Client: I want to bind a DUF4325 domain-containing protein from Vibrio. The site mixes greasy helix and strand surfaces with charged and polar groups, so how does a minibinder cover the first without stranding the second?

The target sequence: MDTLLLGGFMTDVKVLTVSEYTTEPYGRYIDDGDGNGEEYRTDYIMPILKKGHNLIIKLDGVEDEYGSSFVVEAFANLIRKENMTYDEVKQRITFISDHQDWLDEIEYYLTEAKNDIHKRILMHG

My starting 85-residue binder: NNFFLVSPKFPKGITKEEKEIILEKLAVIIVIYKAMSKYEDPEAEKLMKKASKILRKGEATEETLKPILEELKALYEKHKAEEAQ

Co-folded model of the target and the binder:
């Protein structure tokens, strides 16, 4: 539906649905097995962003809920590990869900990562 | 924080599929708004406030969001055309 509504403007927008990767988003690292945040960040999110696309991430459809380890590694660590600023993440990615608590949790962890990087810059710059 | 500008109320009797369609349309509206935020267009701000009111009142449907999306796209395309001059 939305890709048809996006027209020429939105040919640069891609959609990821987390439940198409995993319905059990609990793992942190690739070594934790399927459904981990590291793989989602490195193999799904970053290739899209590096091509210059903006990204919609659909969160609904997982079996139960999101694990904090997955959220931190997939999303917050865009800031800590992929050299993106908080503002770039918020500009390039739009999260969509009927679950306000999931959106609030993502915002919390993105803000935490922003603060961590800001602290590191002040200490070394 | 554009994605958190609303506390959504969905119409009574809405199906799961209808919610998903509405949420996707809202996401497109937000993406366009973000893409044009550098222009600081007050008309775009009015449209986002209108969308927020629709969502708070439980009036979000494809039909109520469609004119907001279309108008926002038109504003964006106008700015892009002016940049190309």
């Amino acid at each position: 539906m939305d890709t048809l509504l996006l027209g020429g403007f939105m040919t640069d927008v891609k959609v990821l649905t987390v439940s198409e990767y995993t319905t059990e988003p609990y793992g942190r690292y690739i070594d934790d097995g399927d459904g981990n945040g590291e793989e989602y960040r490195t193999d799904y999110i970053m290739p899209i962003l590096k091509k210059g696309h903006n990204l919609i991430i659909k969160l609904d459809g997982v079996e139960d809920e999101y694990g904090s380890s997955f959220v931190v590694e997939a999303f917050a660590n865009l800031i800590r590990k992929e050299n993106m600023t908080y503002d770039e993440v918020k500009q390039r990615i739009t999260f969509i869900s009927d679950h306000q608590d999931w959106l609030d949790e993502i915002e919390y962890y993105l803000t935490e990562a922003k603060n961590d990087i800001h602290k590191r810059i002040l200490m070394h710059g | 924080n554009n994605f958190f500008l609303v506390s959504p109320k969905f119409p009574k009797g809405i199906t799961k599929e209808e919610k998903e369609i509405i949420l996707e349309k809202l996401a497109v509206i937000i993406v366009i708004y973000k893409a044009m935020s550098k222009y600081e267009d007050p008309e775009a701000e009015k449209l986002m406030k209108k969308a927020s009111k629709i969502l708070r009142k439980g009036e979000a449907t494809e039909e109520t969001l469609k004119p907001i999306l279309e108008e926002l796209k038109a504003l964006y395309e106008k700015h892009k055309a002016e940049e190309a001059q």

Consultant: It needs to match nonpolar shapes while giving buried polar groups partners. Every structure and outcome here is a model's prediction, not a measurement. We compare each variant with the reference, the best design so far. Residues are the binder's unless I assign them to the target.

Client: Should I expect F3W/V31L/K34Q/E77L to boost binding?

Consultant: No, expect a decline. The pose shifts, and Leu31 meets target Val13 instead of Phe9, Met10 and Ile56. In helix 1, Lys34 hydrogen-bonds to the target backbone at Lys90, Gln91 and Ile93; Gln34 loses those bonds, though it reaches target Asn54 and Thr94. New contacts from Trp3 and Leu77 apparently don't compensate.

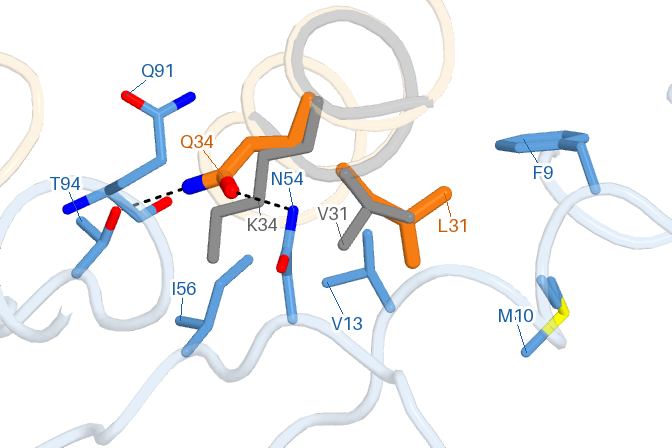
K34Q and V31L near target Phe9, Val13, Ile56 and Thr94, with the old binder laid onto the new pose, old side chains gray, new ones orange and target residues blue. In every panel, a dashed line is a polar contact in that particular model; some don't hold up in repeat predictions, and the text doesn't count them.

Client: Summarise the binding consequence of S7V/I32L.

Consultant: Enhanced binding is predicted, making this the reference. Loop residue Ser7 has no steady contact, whereas Val7 nestles against target Asp98, His99 and Gln100 and adds a backbone hydrogen bond to Gln100. Position 32 touches target Phe9 either way, so loop anchoring is the likelier explanation.

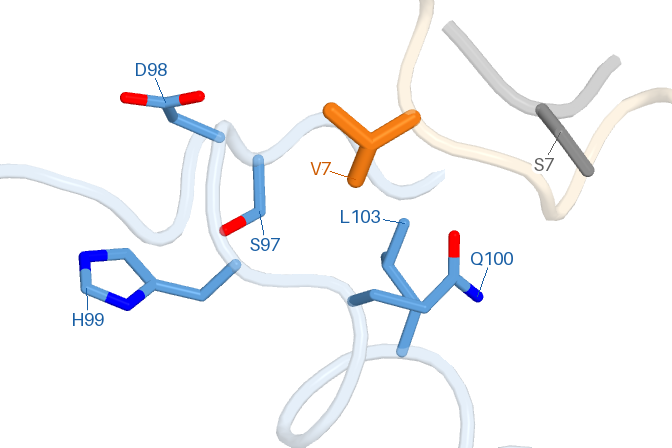
S7V beside target Asp98, His99 and Gln100, with the old binder laid onto the new pose.

Client: Is V28L/A35Q/M36I/K73L likely to strengthen binding?

Consultant: Yes, likely, and it becomes the reference. In helix 3, Lys73 lies against target Leu6, while Leu73 meets target Leu5 and Phe9, plausibly a better match for that greasy surface. Leu28 keeps target Met10 but loses Leu5, Gln35 only grazes the target, and position 36 stays clear. No edit can claim sole credit.

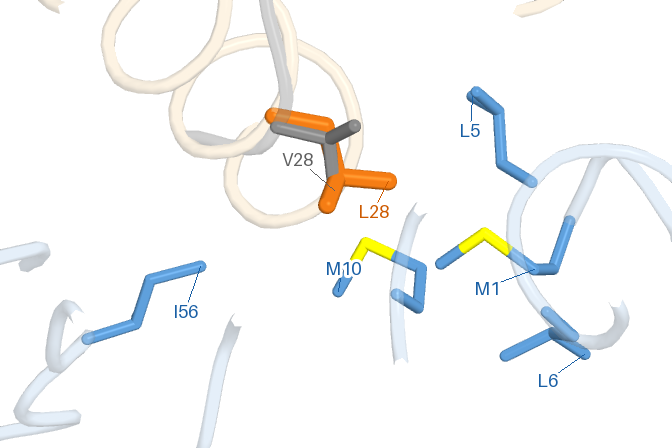
V28L among target Leu5, Leu6, Met10 and Ile56.

Client: Relative to the reference, is S52A/I54L tighter or looser?

Consultant: Looser, by prediction. Neither helix 2 position touches the target steadily, before or after, so the contacts don't explain the decline.

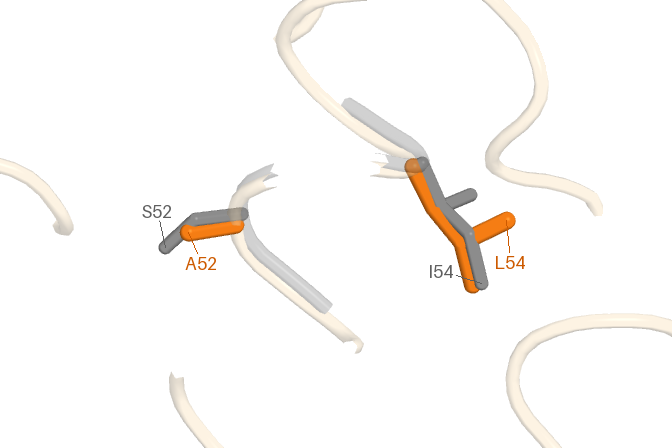
S52A and I54L, with no target residue close enough to draw.

Client: Could E24L/K57E give a tighter hold?

Consultant: No, the predicted hold stays similar. Leu24, like Glu24, merely brushes target Ile96, and position 57 stays off the interface. The reference stands.

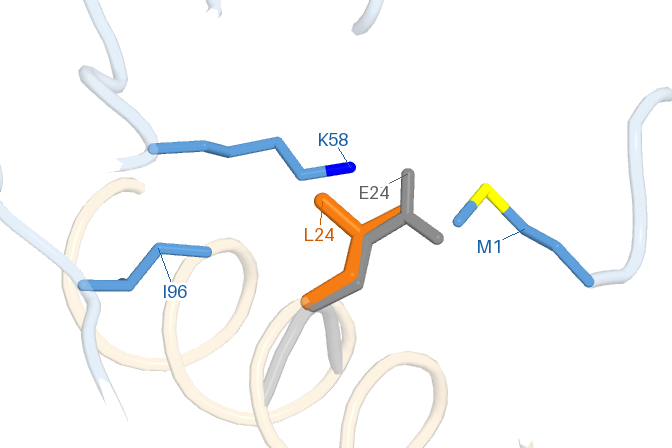
E24L near target Met1, Lys58 and Ile96.

Client: Should I expect a boost from V6G/E71Q?

Consultant: No, expect no change. Loop position 6 skims target Gln100 with or without a side chain, and position 71 makes no steady contact.

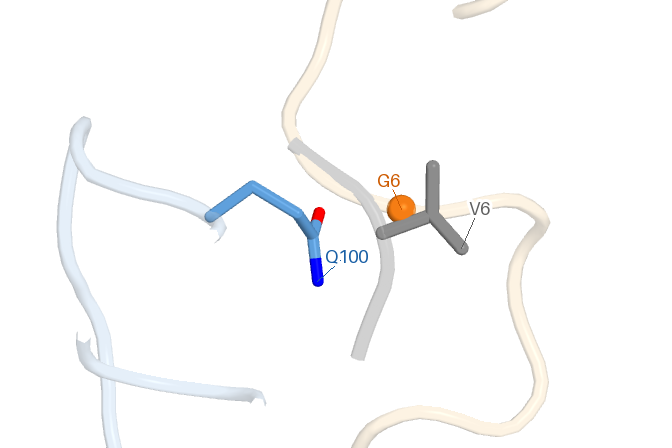
V6G beside target Gln100.

Client: What is the consequence of K19N/L23W/E24Q/V31M?

Consultant: Greatly reduced binding is predicted, with no reliable placement of the binder. These helix 1 edits remove Lys19's salt bridge to target Asp98 and enlarge both Leu23, by target Ser97 and Asp98, and Val31, by target Phe9 and Ile56. Lost charge pairing and crowding are possible causes.

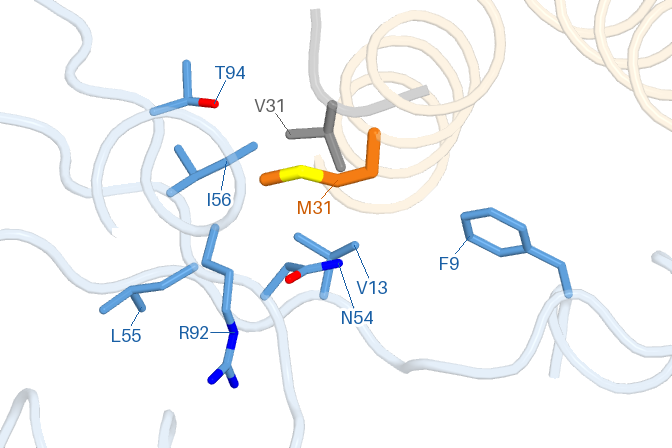
V31M near target Phe9, Val13, Asn54 and Ile56.

Client: Is N2D/A27G likely to strengthen binding?

Consultant: No, probably neutral. Asp2 gains a salt bridge to target Lys90, while Gly27 loosens alanine's contact with target Ile56 and Ile96. The effects may cancel, or both may be small.

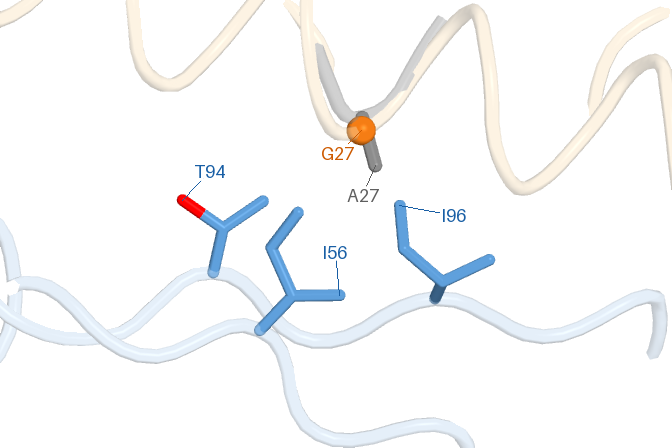
A27G facing target Ile56, Thr94 and Ile96.

Client: Is F10A/L23A tighter or looser?

Consultant: Much looser in the model. Ala23 no longer rests on target Ser97 and Asp98, and Ala10 loses phenylalanine's light touch on Asp98. Leu5 and Val7 also lose their backbone hydrogen bonds to target Gln100, suggesting that the larger side chains support the binder's loop.

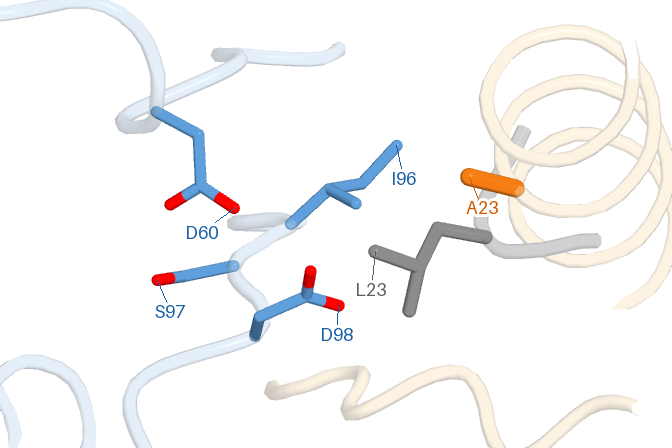
L23A near target Ile96, Ser97 and Asp98.

Client: Could E24L/A27G tighten the hold?

Consultant: Yes, a tighter hold is predicted, and this becomes the reference. Leu24 now grazes target Val15 and Ile56 as well as Ile96, Gly27 makes lighter contact than alanine, and Leu28 gains target Ile56. Both edits appeared in neutral variants earlier. Together, perhaps, the missing methyl lets the leucines settle against the strands.

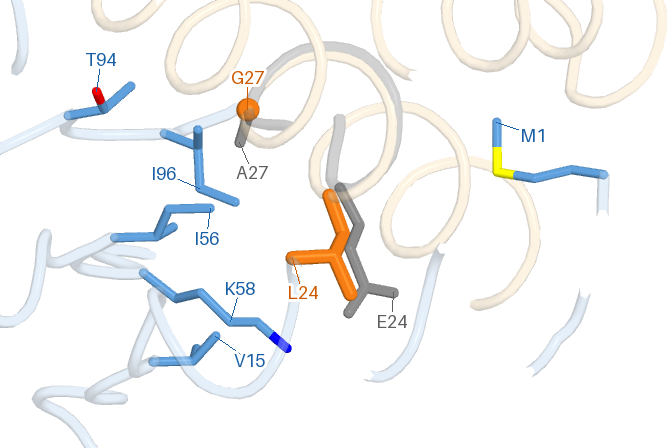
A27G and E24L near target Val15, Ile56 and Ile96.

Client: Should I expect L23Y/V31A to boost binding?

Consultant: No, expect a steep decline. Tyr23 hydrogen-bonds to target Asp98 but trades leucine's packing there for target Ile96. Ala31 keeps target Phe9 and loses Ile56. Both loop bonds to target Gln100 disappear, so a new hydrogen bond seems poor compensation for altered fit.

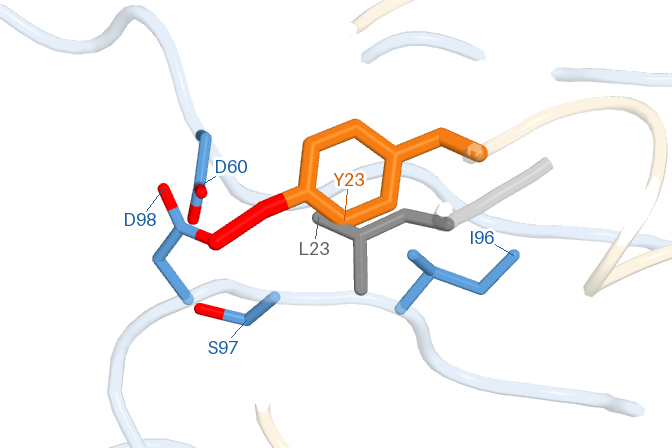
L23Y beside target Ile96, Ser97 and Asp98.

Client: Summarise the effect of V7Q/Q35S/E70M/L73D.

Consultant: Reduced binding is predicted. Gln7 loses valine's contact with target Asp98 and its backbone bond to target Gln100. Asp73 keeps only Leu6 of the target's Leu5, Leu6 and Phe9 patch, where a carboxylate is presumably unwelcome. Positions 35 and 70 remain marginal.

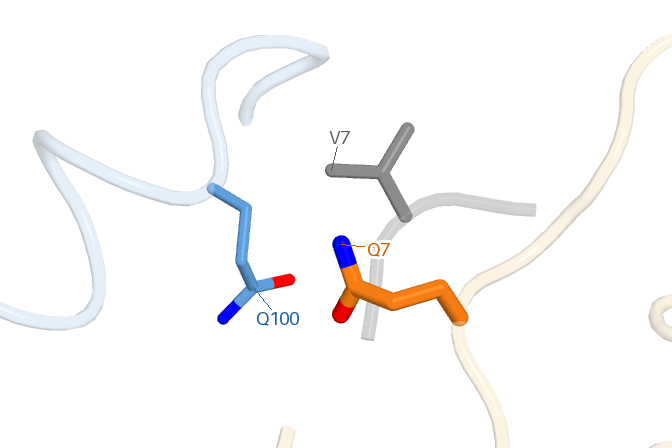
V7Q beside target Gln100, with the old binder laid onto the new pose.

Client: Is L28F/E77V likely to strengthen binding?

Consultant: No, probably neutral. Phe28 adds target Val13 to Met10 and Ile56, and Val77 settles on target Met1 and Leu5, which glutamate hardly reaches. More nonpolar contact doesn't guarantee a gain, and the reference stays.

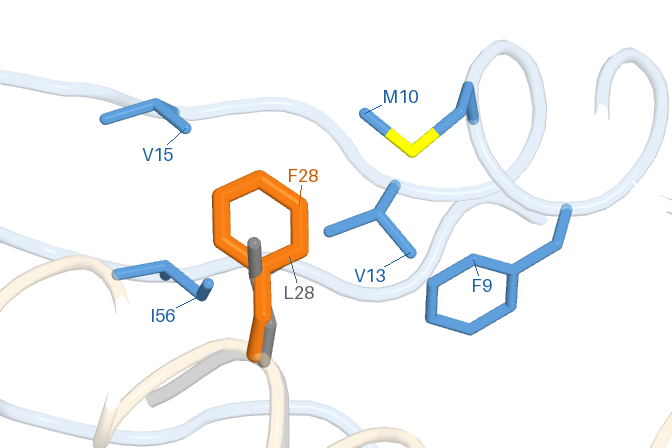
L28F among target Met10, Val13 and Ile56.

Client: Is V6R/K34R tighter or looser?

Consultant: Predicted to be looser. Arg34 keeps lysine's hydrogen bonds to target Lys90, Gln91, Ile93 and Thr94, and position 6 still just skims target Gln100. The contacts offer no clear reason.

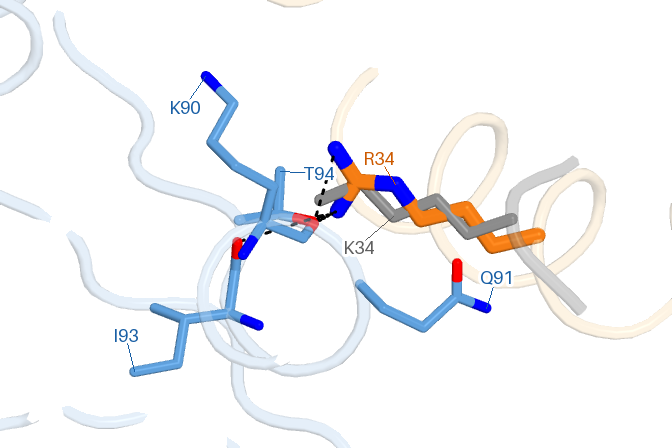
K34R beside target Lys90, Gln91, Ile93 and Thr94.

Client: Could V7I/F10L/K19G/L73Q give a tighter hold?

Consultant: No, a far looser hold is predicted. Gly19 gives up the salt bridge to target Asp98, Ile7 loses the backbone bond to target Gln100, and Gln73 leaves the greasy patch. Leu10 changes little in contact. With several anchors gone, blame can't be divided.

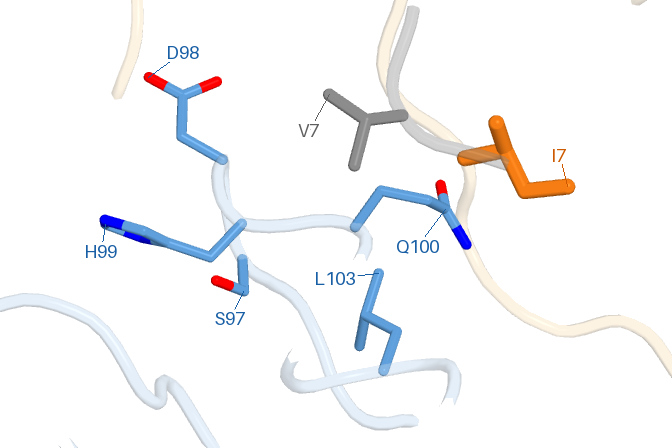
V7I near target Asp98, His99 and Gln100.

Client: Should I expect L23M/L73Y to boost binding?

Consultant: No, expect a decline. Tyr73 keeps leucine's partners and adds a hydrogen bond to target Leu5's backbone. But Met23 shifts from target Asp98 toward Ile96, and Lys19 loses its packing against Asp98, which may outweigh that bond.

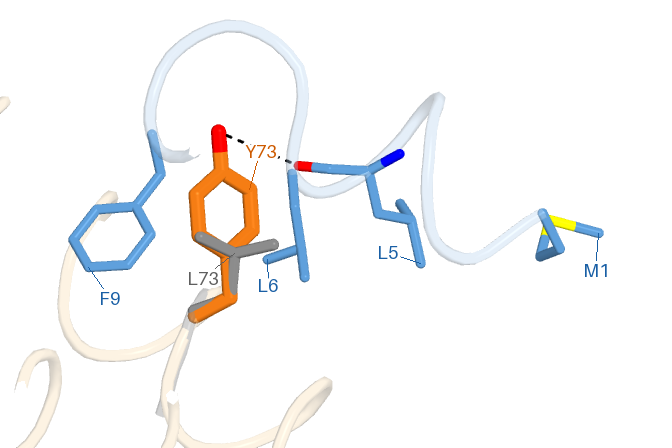
L73Y against target Leu5, Leu6 and Phe9.

Client: Which design comes out best overall?

Consultant: The one carrying S7V/I32L, V28L/A35Q/M36I/K73L and E24L/A27G. It is predicted to bind far better than the start, with a confidently modelled interface.

Its sequence: NNFFLVVPKFPKGITKEEKEIILLKLGLIIVLYKQISKYEDPEAEKLMKKASKILRKGEATEETLKPILEELLALYEKHKAEEAQ

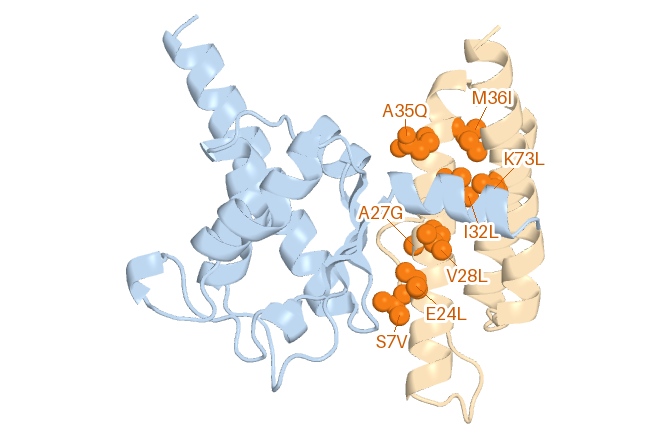
The final complex, with the target pale blue, the binder pale orange and side chains that differ from the start as orange spheres.

Client: So what does this target want?

Consultant: The predictions favor nonpolar cover for its greasy patch: Leu73 on target Leu5, Leu6 and Phe9, with Leu28, Val31, Leu32 and Tyr76 extending it across target Phe9, Met10 and Ile56. Leu24 paired with Gly27 suits the neighboring strands.

At the polar margins, they favor Lys19 and Leu23 against target Asp98, compact Val7 with the backbone bonds from positions 5 and 7 to target Gln100, and Lys34 bonding to the target backbone near Gln91.

They argue against aspartate or glutamine at 73 and against replacing Lys19, Leu23, Val31 or Lys34, though those edits always come with others. Extra contacts are best avoided when they cost these anchors.